The target is a DUF3598 domain-containing protein.

Target sequence: MSGIREGMPVLARHAGEWEGEYIHVDPDNNLIDRHRSHLQCKLPDDGPYAYYQINTYIWDDGRKEEIHFPATYRDGQIWWDTDRIDGRAWEIDPRTVCLTWTRKDMPGAYLYEMIQLSEDGNDRARTWHWFENDKLFKRTCITERRVK

Starting minibinder: MTKEEKIEKAVLELLEEYAKKLGEVDAEHFANGIKDIAKYFKDLAKVRREFLKEKEEAIKKIEA

Structure prediction before any mutation:
């Protein structure tokens, strides 16, 4: 019955644009990679997706990547179901969203993410825990500030 | 350095310490498998909350 804004009010607070920093470390905290980010978090009013995220990553050497994450809404959660990714996100408290994704093209690979907003909603910290065959192999630690 | 460059440097240093603290929580909880998932999430949330506060304070100092 309720749409995404009523069913996921915490996620709805993330709507807008964010800029920040990503670091990727191994389980022993050795740096693997670092880059900046610009994220667009959209709640489209029309079309097949109730949530649509676009991640742009920018490395110091000028390399850029753009990745799209379309999601549908049902039963208090958003869901990703693409050729490569099967995943979902849910809310656990007024400032925290959790999500998990599996890779359909990489058996045994999955991630778990927690996203926490600052009290005023203009900053957030995100953590990805990456597993292969149930062993952690990477942490991605992210901080972002709202720019729109 | 510009204020923007000082902020970026300070934030990156805090982000590296954030990653280290998360690794310490993981090591503590993964040693025998996660026995108390609520405690694990609570410990992770505390690290994130502290990081967000340190970031805000560092930016304010540089912008002052």
């Amino acid at each position: 019955m309720s749409g995404i804004r009523e069913g996921m009010p915490v996620l709805a607070r993330h709507a807008g644009e964010w800029e920040g920093e990503y670091i990727h470390v191994d389980p022993d905290n050795n740096l693997i990679d670092r880059h900046r980010s610009h994220l667009q978090c959209k709640l489209p009013d029309d079309g097949p997706y109730a949530y649509y995220q676009i991640n742009t990553y920018i490395w110091d050497d000028g390399r850029k990547e753009e990745i799209h994450f379309p999601a549908t809404y049902r039963d208090g959660q958003i869901w990703w179901d693409t050729d490569r990714i099967d995943g979902r996100a849910w809310e656990i408290d007024p400032r925290t969203v959790c999500l998990t994704w599996t890779r359909k093209d990489m058996p045994g690979a999955y991630l778990y993410e927690m996203i926490q907003l600052s009290e005023d909603g203009n900053d957030r910290a995100r953590t990805w825990h990456w597993f292969e065959n149930d062993k952690l192999f990477k942490r991605t630690c992210i901080t972002e500030r709202r720019v729109k | 350095m510009t204020k923007e460059e000082k902020i970026e440097k300070a934030v990156l240093e805090l982000l590296e310490e954030y990653a280290k603290k998360l690794g310490e929580v993981d090591a503590e909880h993964f040693a025998n498998g996660i026995k108390d998932i609520a405690k694990y999430f609570k410990d992770l949330a505390k690290v994130r909350r502290e990081f967000l506060k340190e970031k805000e304070e560092a930016i304010k100092k540089i912008e002052a």

All structures and effects on binding here are computed predictions, and none has been measured.

## Variant 1: R48Q

On this prediction, R48Q would make binding much stronger. In the binder's second helix, R48 rests against the target's M114, Q116 and A125. Glutamine keeps those contacts and adds hydrogen bonds to Q116 and the backbone of M114. A shorter, neutral side chain that can both donate and accept hydrogen bonds seems to suit this strand surface. The binder's Y18 and Y40 also gain hydrogen bonds, to the target's R126 backbone and H129 respectively. This variant becomes the template.

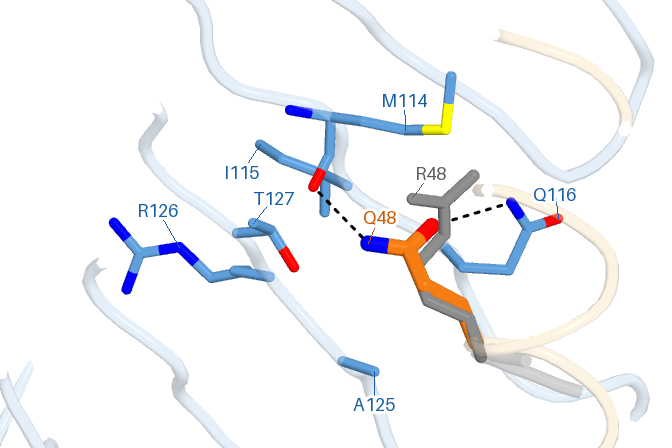
R48Q beside the target's M114, Q116 and A125, with the old side chain in gray, the new one in orange and target residues in blue. The close-ups each come from a single predicted structure, whose polar contacts are dashed; the text follows the consensus of the predictions, so the two can differ.

## Variant 2: D43E+Q48E

The modelled interface after D43E+Q48E is plausibly far less stable, with no reliable placement of the binder. D43 has no steady contact with the target, so suspicion falls on position 48. Glutamate has glutamine's shape, but it carries a charge and cannot donate a hydrogen bond to the target's M114 backbone. Neither change is tested alone, and the template stays.

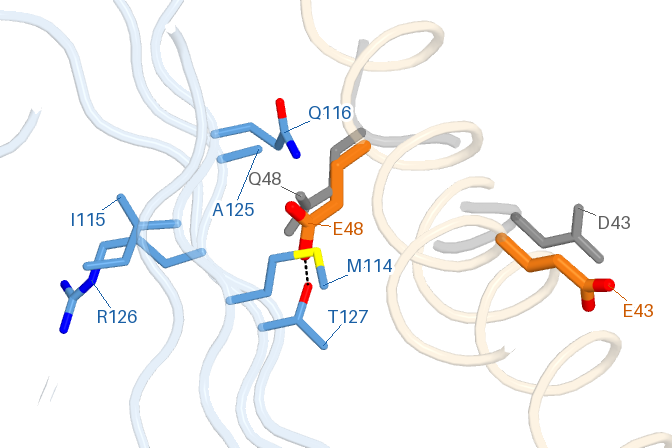
D43E+Q48E, shown with the target's M114, Q116, A125 and T127.

## Variant 3: L15K

L15K is flagged for a possible large loss of predicted affinity. In the first helix, L15 nestles among the target's E21, I23, C141, I142 and T143. Lysine forms a salt bridge with E21 and a hydrogen bond to T143, but lets go of I23, C141 and I142. The new polar contacts apparently cannot replace a leucine covering that nonpolar patch.

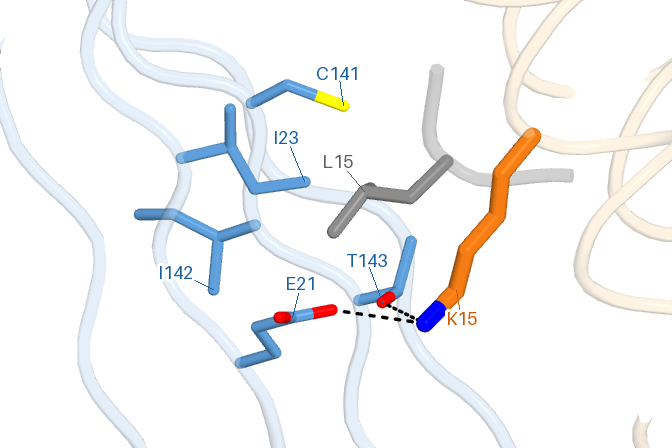
L15K among the target's E21, I23, C141, I142 and T143.

## Variant 4: Y18V

If Y18V is made, binding is expected to be much poorer. The first-helix tyrosine lies against the target's A125 and C141 and hydrogen bonds to the backbone of R126. With valine, no trustworthy binding pose emerges. Valine is short and has no hydroxyl, so it probably supplies neither the reach nor the polar anchor.

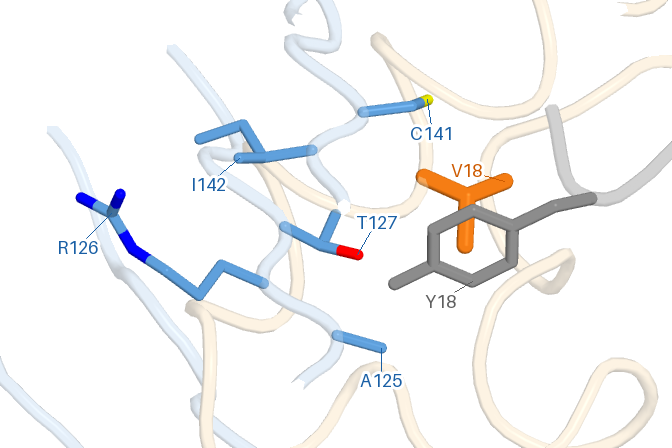
Y18V laid onto the template's pose, near the target's A125, R126 and C141.

## Variant 5: E8F+A45D

As I read the prediction, E8F+A45D is a large loss for binding, leaving the binder's position uncertain. Replacing E8 removes a negative charge near the target's E21, but puts a bulky ring there. Meanwhile A45, which only grazes the target's M114 and Q116, becomes an acid beside that methionine. Either change could be responsible.

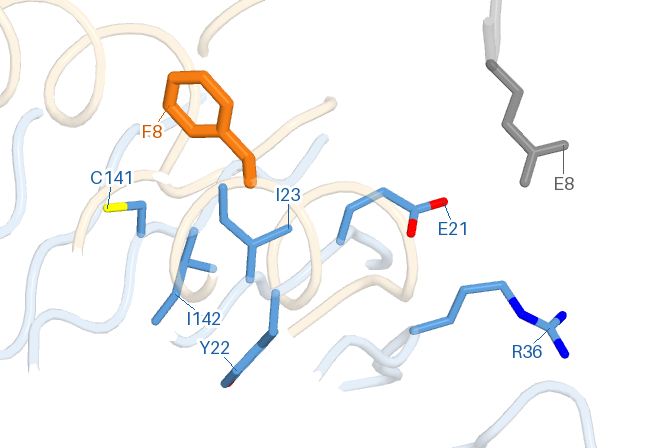
E8F laid onto the template's pose, near the target's E21, I23 and R36.

## Variant 6: L15Q+E16D

On this prediction, L15Q+E16D would weaken binding considerably. Glutamine hydrogen bonds to the backbones of the target's E21 and C141, but loses leucine's packing against C141 and I142. Next door, E16 only brushes the target's I23, whereas D16 forms a salt bridge with its R34. The changes are not separated, but the result echoes L15K and suggests that position 15 needs a hydrophobic side chain.

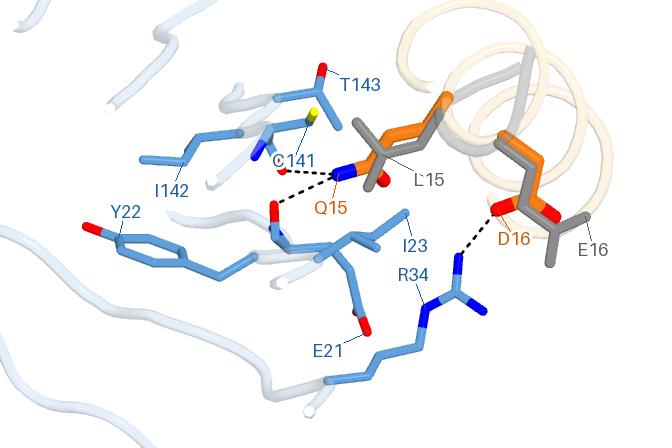
L15Q+E16D with the target's E21, I23, R34, C141 and I142.

## Variant 7: R49N+L52N

After R49N+L52N, the computed interface is plausibly much less stable, and no convincing pose is found. In the second helix, R49 forms a salt bridge with the target's D93 and a hydrogen bond to Q116, despite the nearby positive charge of R95. L52 lies across the target's Q116, S118, D123, R124 and A125. Asparagine offers neither arginine's charge and length nor leucine's nonpolar surface, so both changes could hurt.

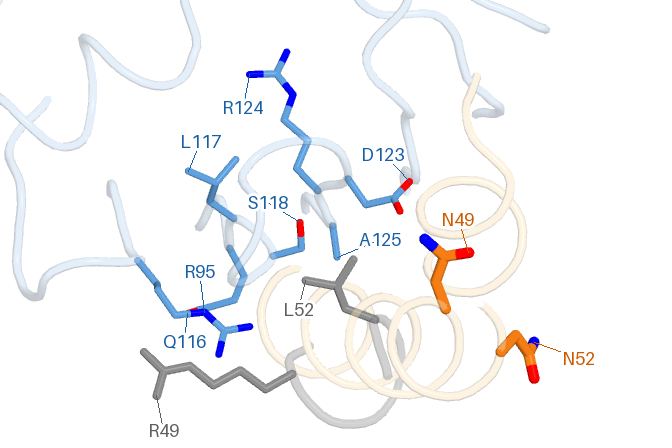
R49N+L52N laid onto the template's pose, with the target's R95, Q116, D123 and A125.

## Variant 8: K20E+R49K

The flag on K20E+R49K is a possible steep drop in predicted affinity, again without a dependable pose. The binder's K20 makes only glancing contact with the target's N29. Lysine at 49 retains the positive charge, but may not reach the target's D93 and Q116 together as arginine's broad tip does. The charge reversal at 20 could also contribute.

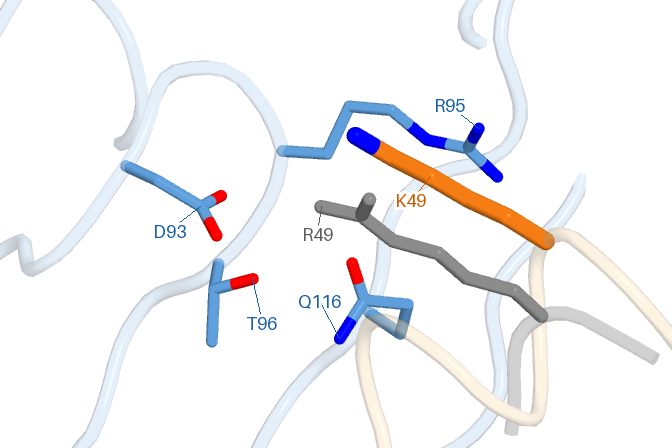
R49K laid onto the template's pose, near the target's D93, R95 and Q116.

## Variant 9: L22V+F30A

With L22V+F30A, modelled binding is likely to be better. Both positions are in the first helix. L22 touches the target's C141, and valine keeps that contact while adding R139. Alanine at 30 gives up most of phenylalanine's contact with the target's L136.

Elsewhere, the binder's F41 gains contact with the target's I92, and Q48 gains a hydrogen bond to its T127. Smaller side chains may let the helices settle more snugly, though neither change can be credited alone. Both join R48Q in the new template.

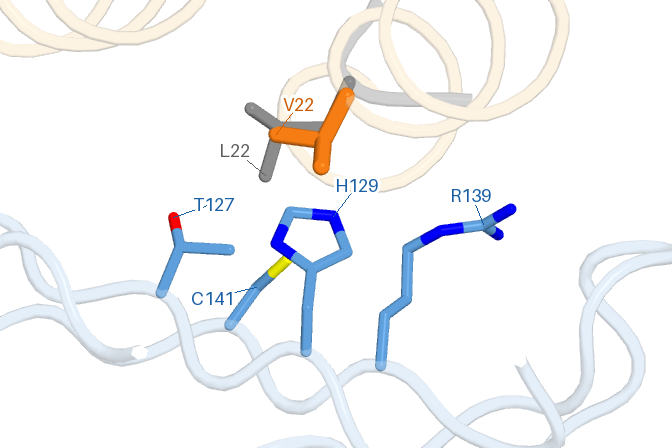
L22V beside the target's T127, H129, R139 and C141.

## Variant 10: E28K+F51H

The way I see it, E28K+F51H is a predicted loss for binding. Position 28 has no steady target contact before or after. In the second helix, F51 covers the target's A125 and T143, while histidine hydrogen bonds to T143 but leaves A125. The binder's L12 also loses the target's R34, which forms a salt bridge with the binder's E16 instead. The lost nonpolar packing may outweigh these polar gains.

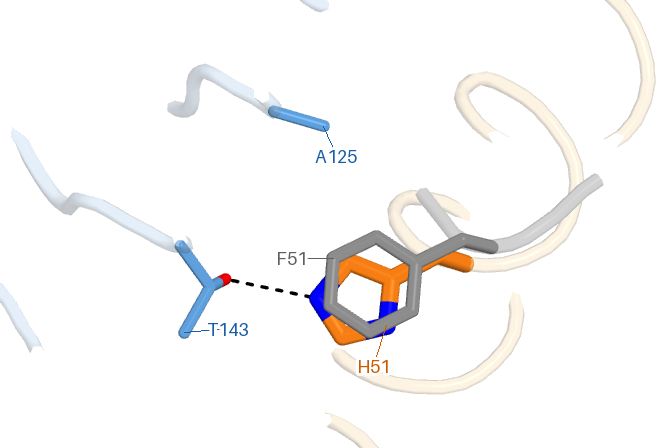
F51H beside the target's A125 and T143.

## Variant 11: V47A

On this prediction, V47A would make binding weaker. Neither side chain steadily touches the target, yet the binder's Y18 loses its hydrogen bond to the target's R126 backbone, and Q48 loses its bond to T127. V47 may support those interface residues from within the binder.

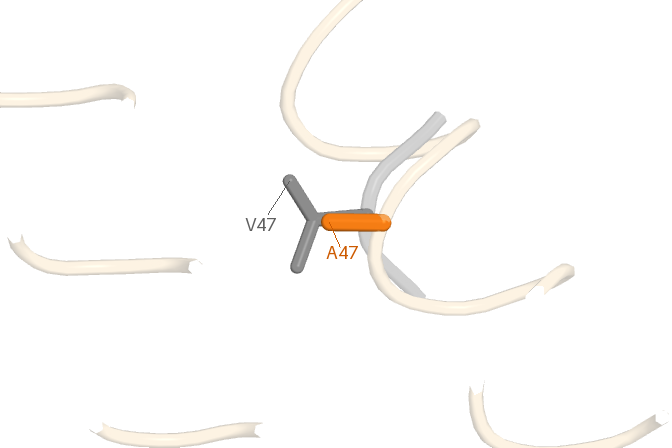
V47A, with no target residue close enough to be drawn.

## Variant 12: I37L+F51H

The predicted interface after I37L+F51H is plausibly less stable. I37, in the second helix, touches the target's Y112, and leucine does not hold that contact. H51 again gains a hydrogen bond to the target's T143 and loses A125. Two setbacks with different companion changes point toward the histidine, without isolating it.

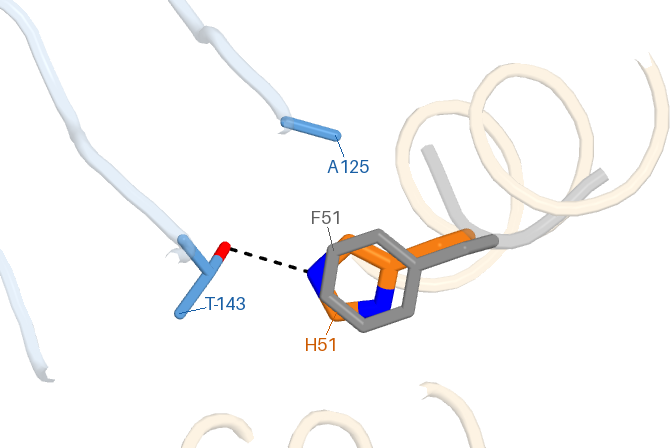
F51H with the target's A125 and T143.

## Variant 13: K20R+L52F

K20R+L52F draws a flag for a possible major loss of computed affinity, with no reliable pose. K20R keeps the charge at a position that hardly meets the target. L52F seems the likelier cause, since a rigid ring may not fit where leucine lies against the target's Q116, D123, R124 and A125. With both changed together, that remains an inference.

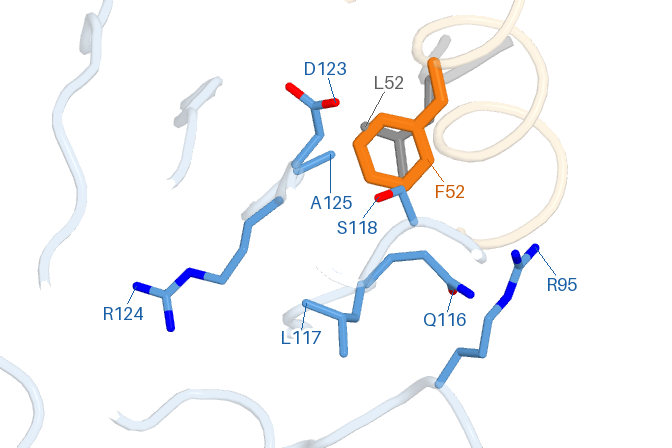
L52F with the target's Q116, D123, R124 and A125.

## Variant 14: G23A

If G23A is made, predicted binding is likely to be far poorer. This first-helix glycine skims the target's R139, and alanine lightly touches both R139 and N29. The binder's L12 again loses the target's R34 as E16 pairs with it. The added methyl may nudge the helix, but the contacts do not explain so large an effect.

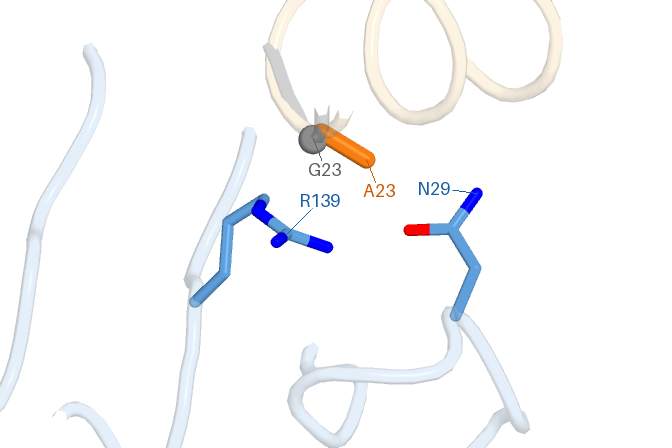
G23A near the target's N29 and R139.

## Variant 15: L12M

To my eye, L12M is a loss for modelled binding. Leucine and methionine both lie against the target's E21 and R34 from the first helix, so the contacts offer no explanation. Methionine's greater flexibility is one possible cost.

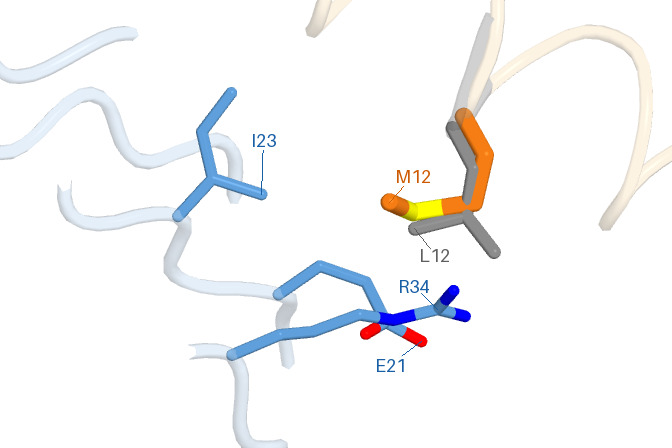
L12M beside the target's E21, I23 and R34.

## Variant 16: D26Y

On this prediction, D26Y would make binding much weaker. From the first helix, D26 forms a hydrogen bond with the target's H129 and a salt bridge with its R139. Tyrosine lies against H129, F131 and L136 but makes neither polar link. Charge pairing appears to matter more here than extra surface.

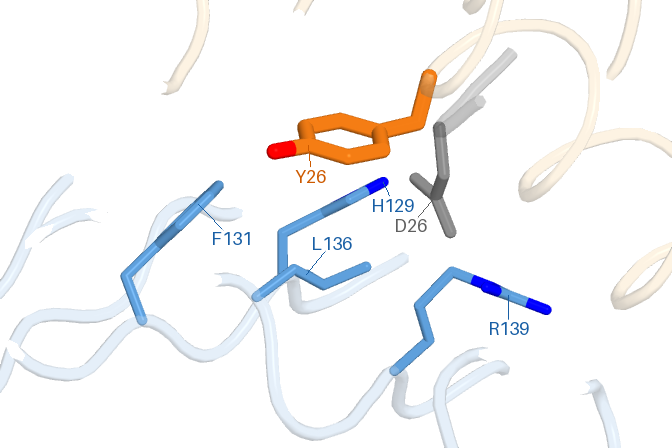
D26Y among the target's H129, F131, L136 and R139.

## What the target wants

The best design is variant 9, carrying L22V+F30A+R48Q, and it is predicted to bind far better than the start.

Final sequence: MTKEEKIEKAVLELLEEYAKKVGEVDAEHAANGIKDIAKYFKDLAKVQREFLKEKEEAIKKIEA

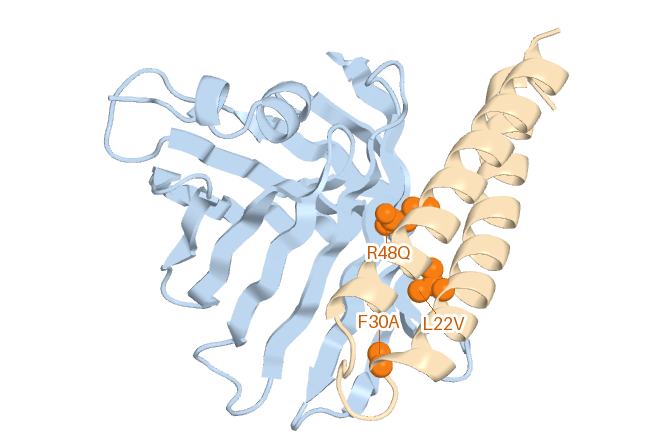
The final complex, with the target in pale blue, the binder in pale orange and the changed side chains as orange spheres.

The predictions favor two helices laid across the target's strands, with hydrophobic packing and a few well-placed polar anchors. On the first helix, they favor leucine at 12 and 15, tyrosine at 18 reaching the target's R126 backbone, glycine at 23, and aspartate at 26 pairing with the target's H129 and R139. The smaller V22 and A30 are favored as a pair.

On the second helix, the clearest preference is for neutral glutamine at 48, hydrogen bonding to the target's M114 backbone, Q116 and T127. Valine at 47 seems to help indirectly. Paired changes give more tentative support to arginine at 49 facing the target's D93, and to phenylalanine at 51 and leucine at 52 around its A125.

The predictions discourage trading nonpolar packing for polar contacts at 15 and probably 51, shortening Y18, enlarging G23, and replacing D26 with an aromatic ring. A new salt bridge or hydrogen bond is worth judging against the packing it displaces.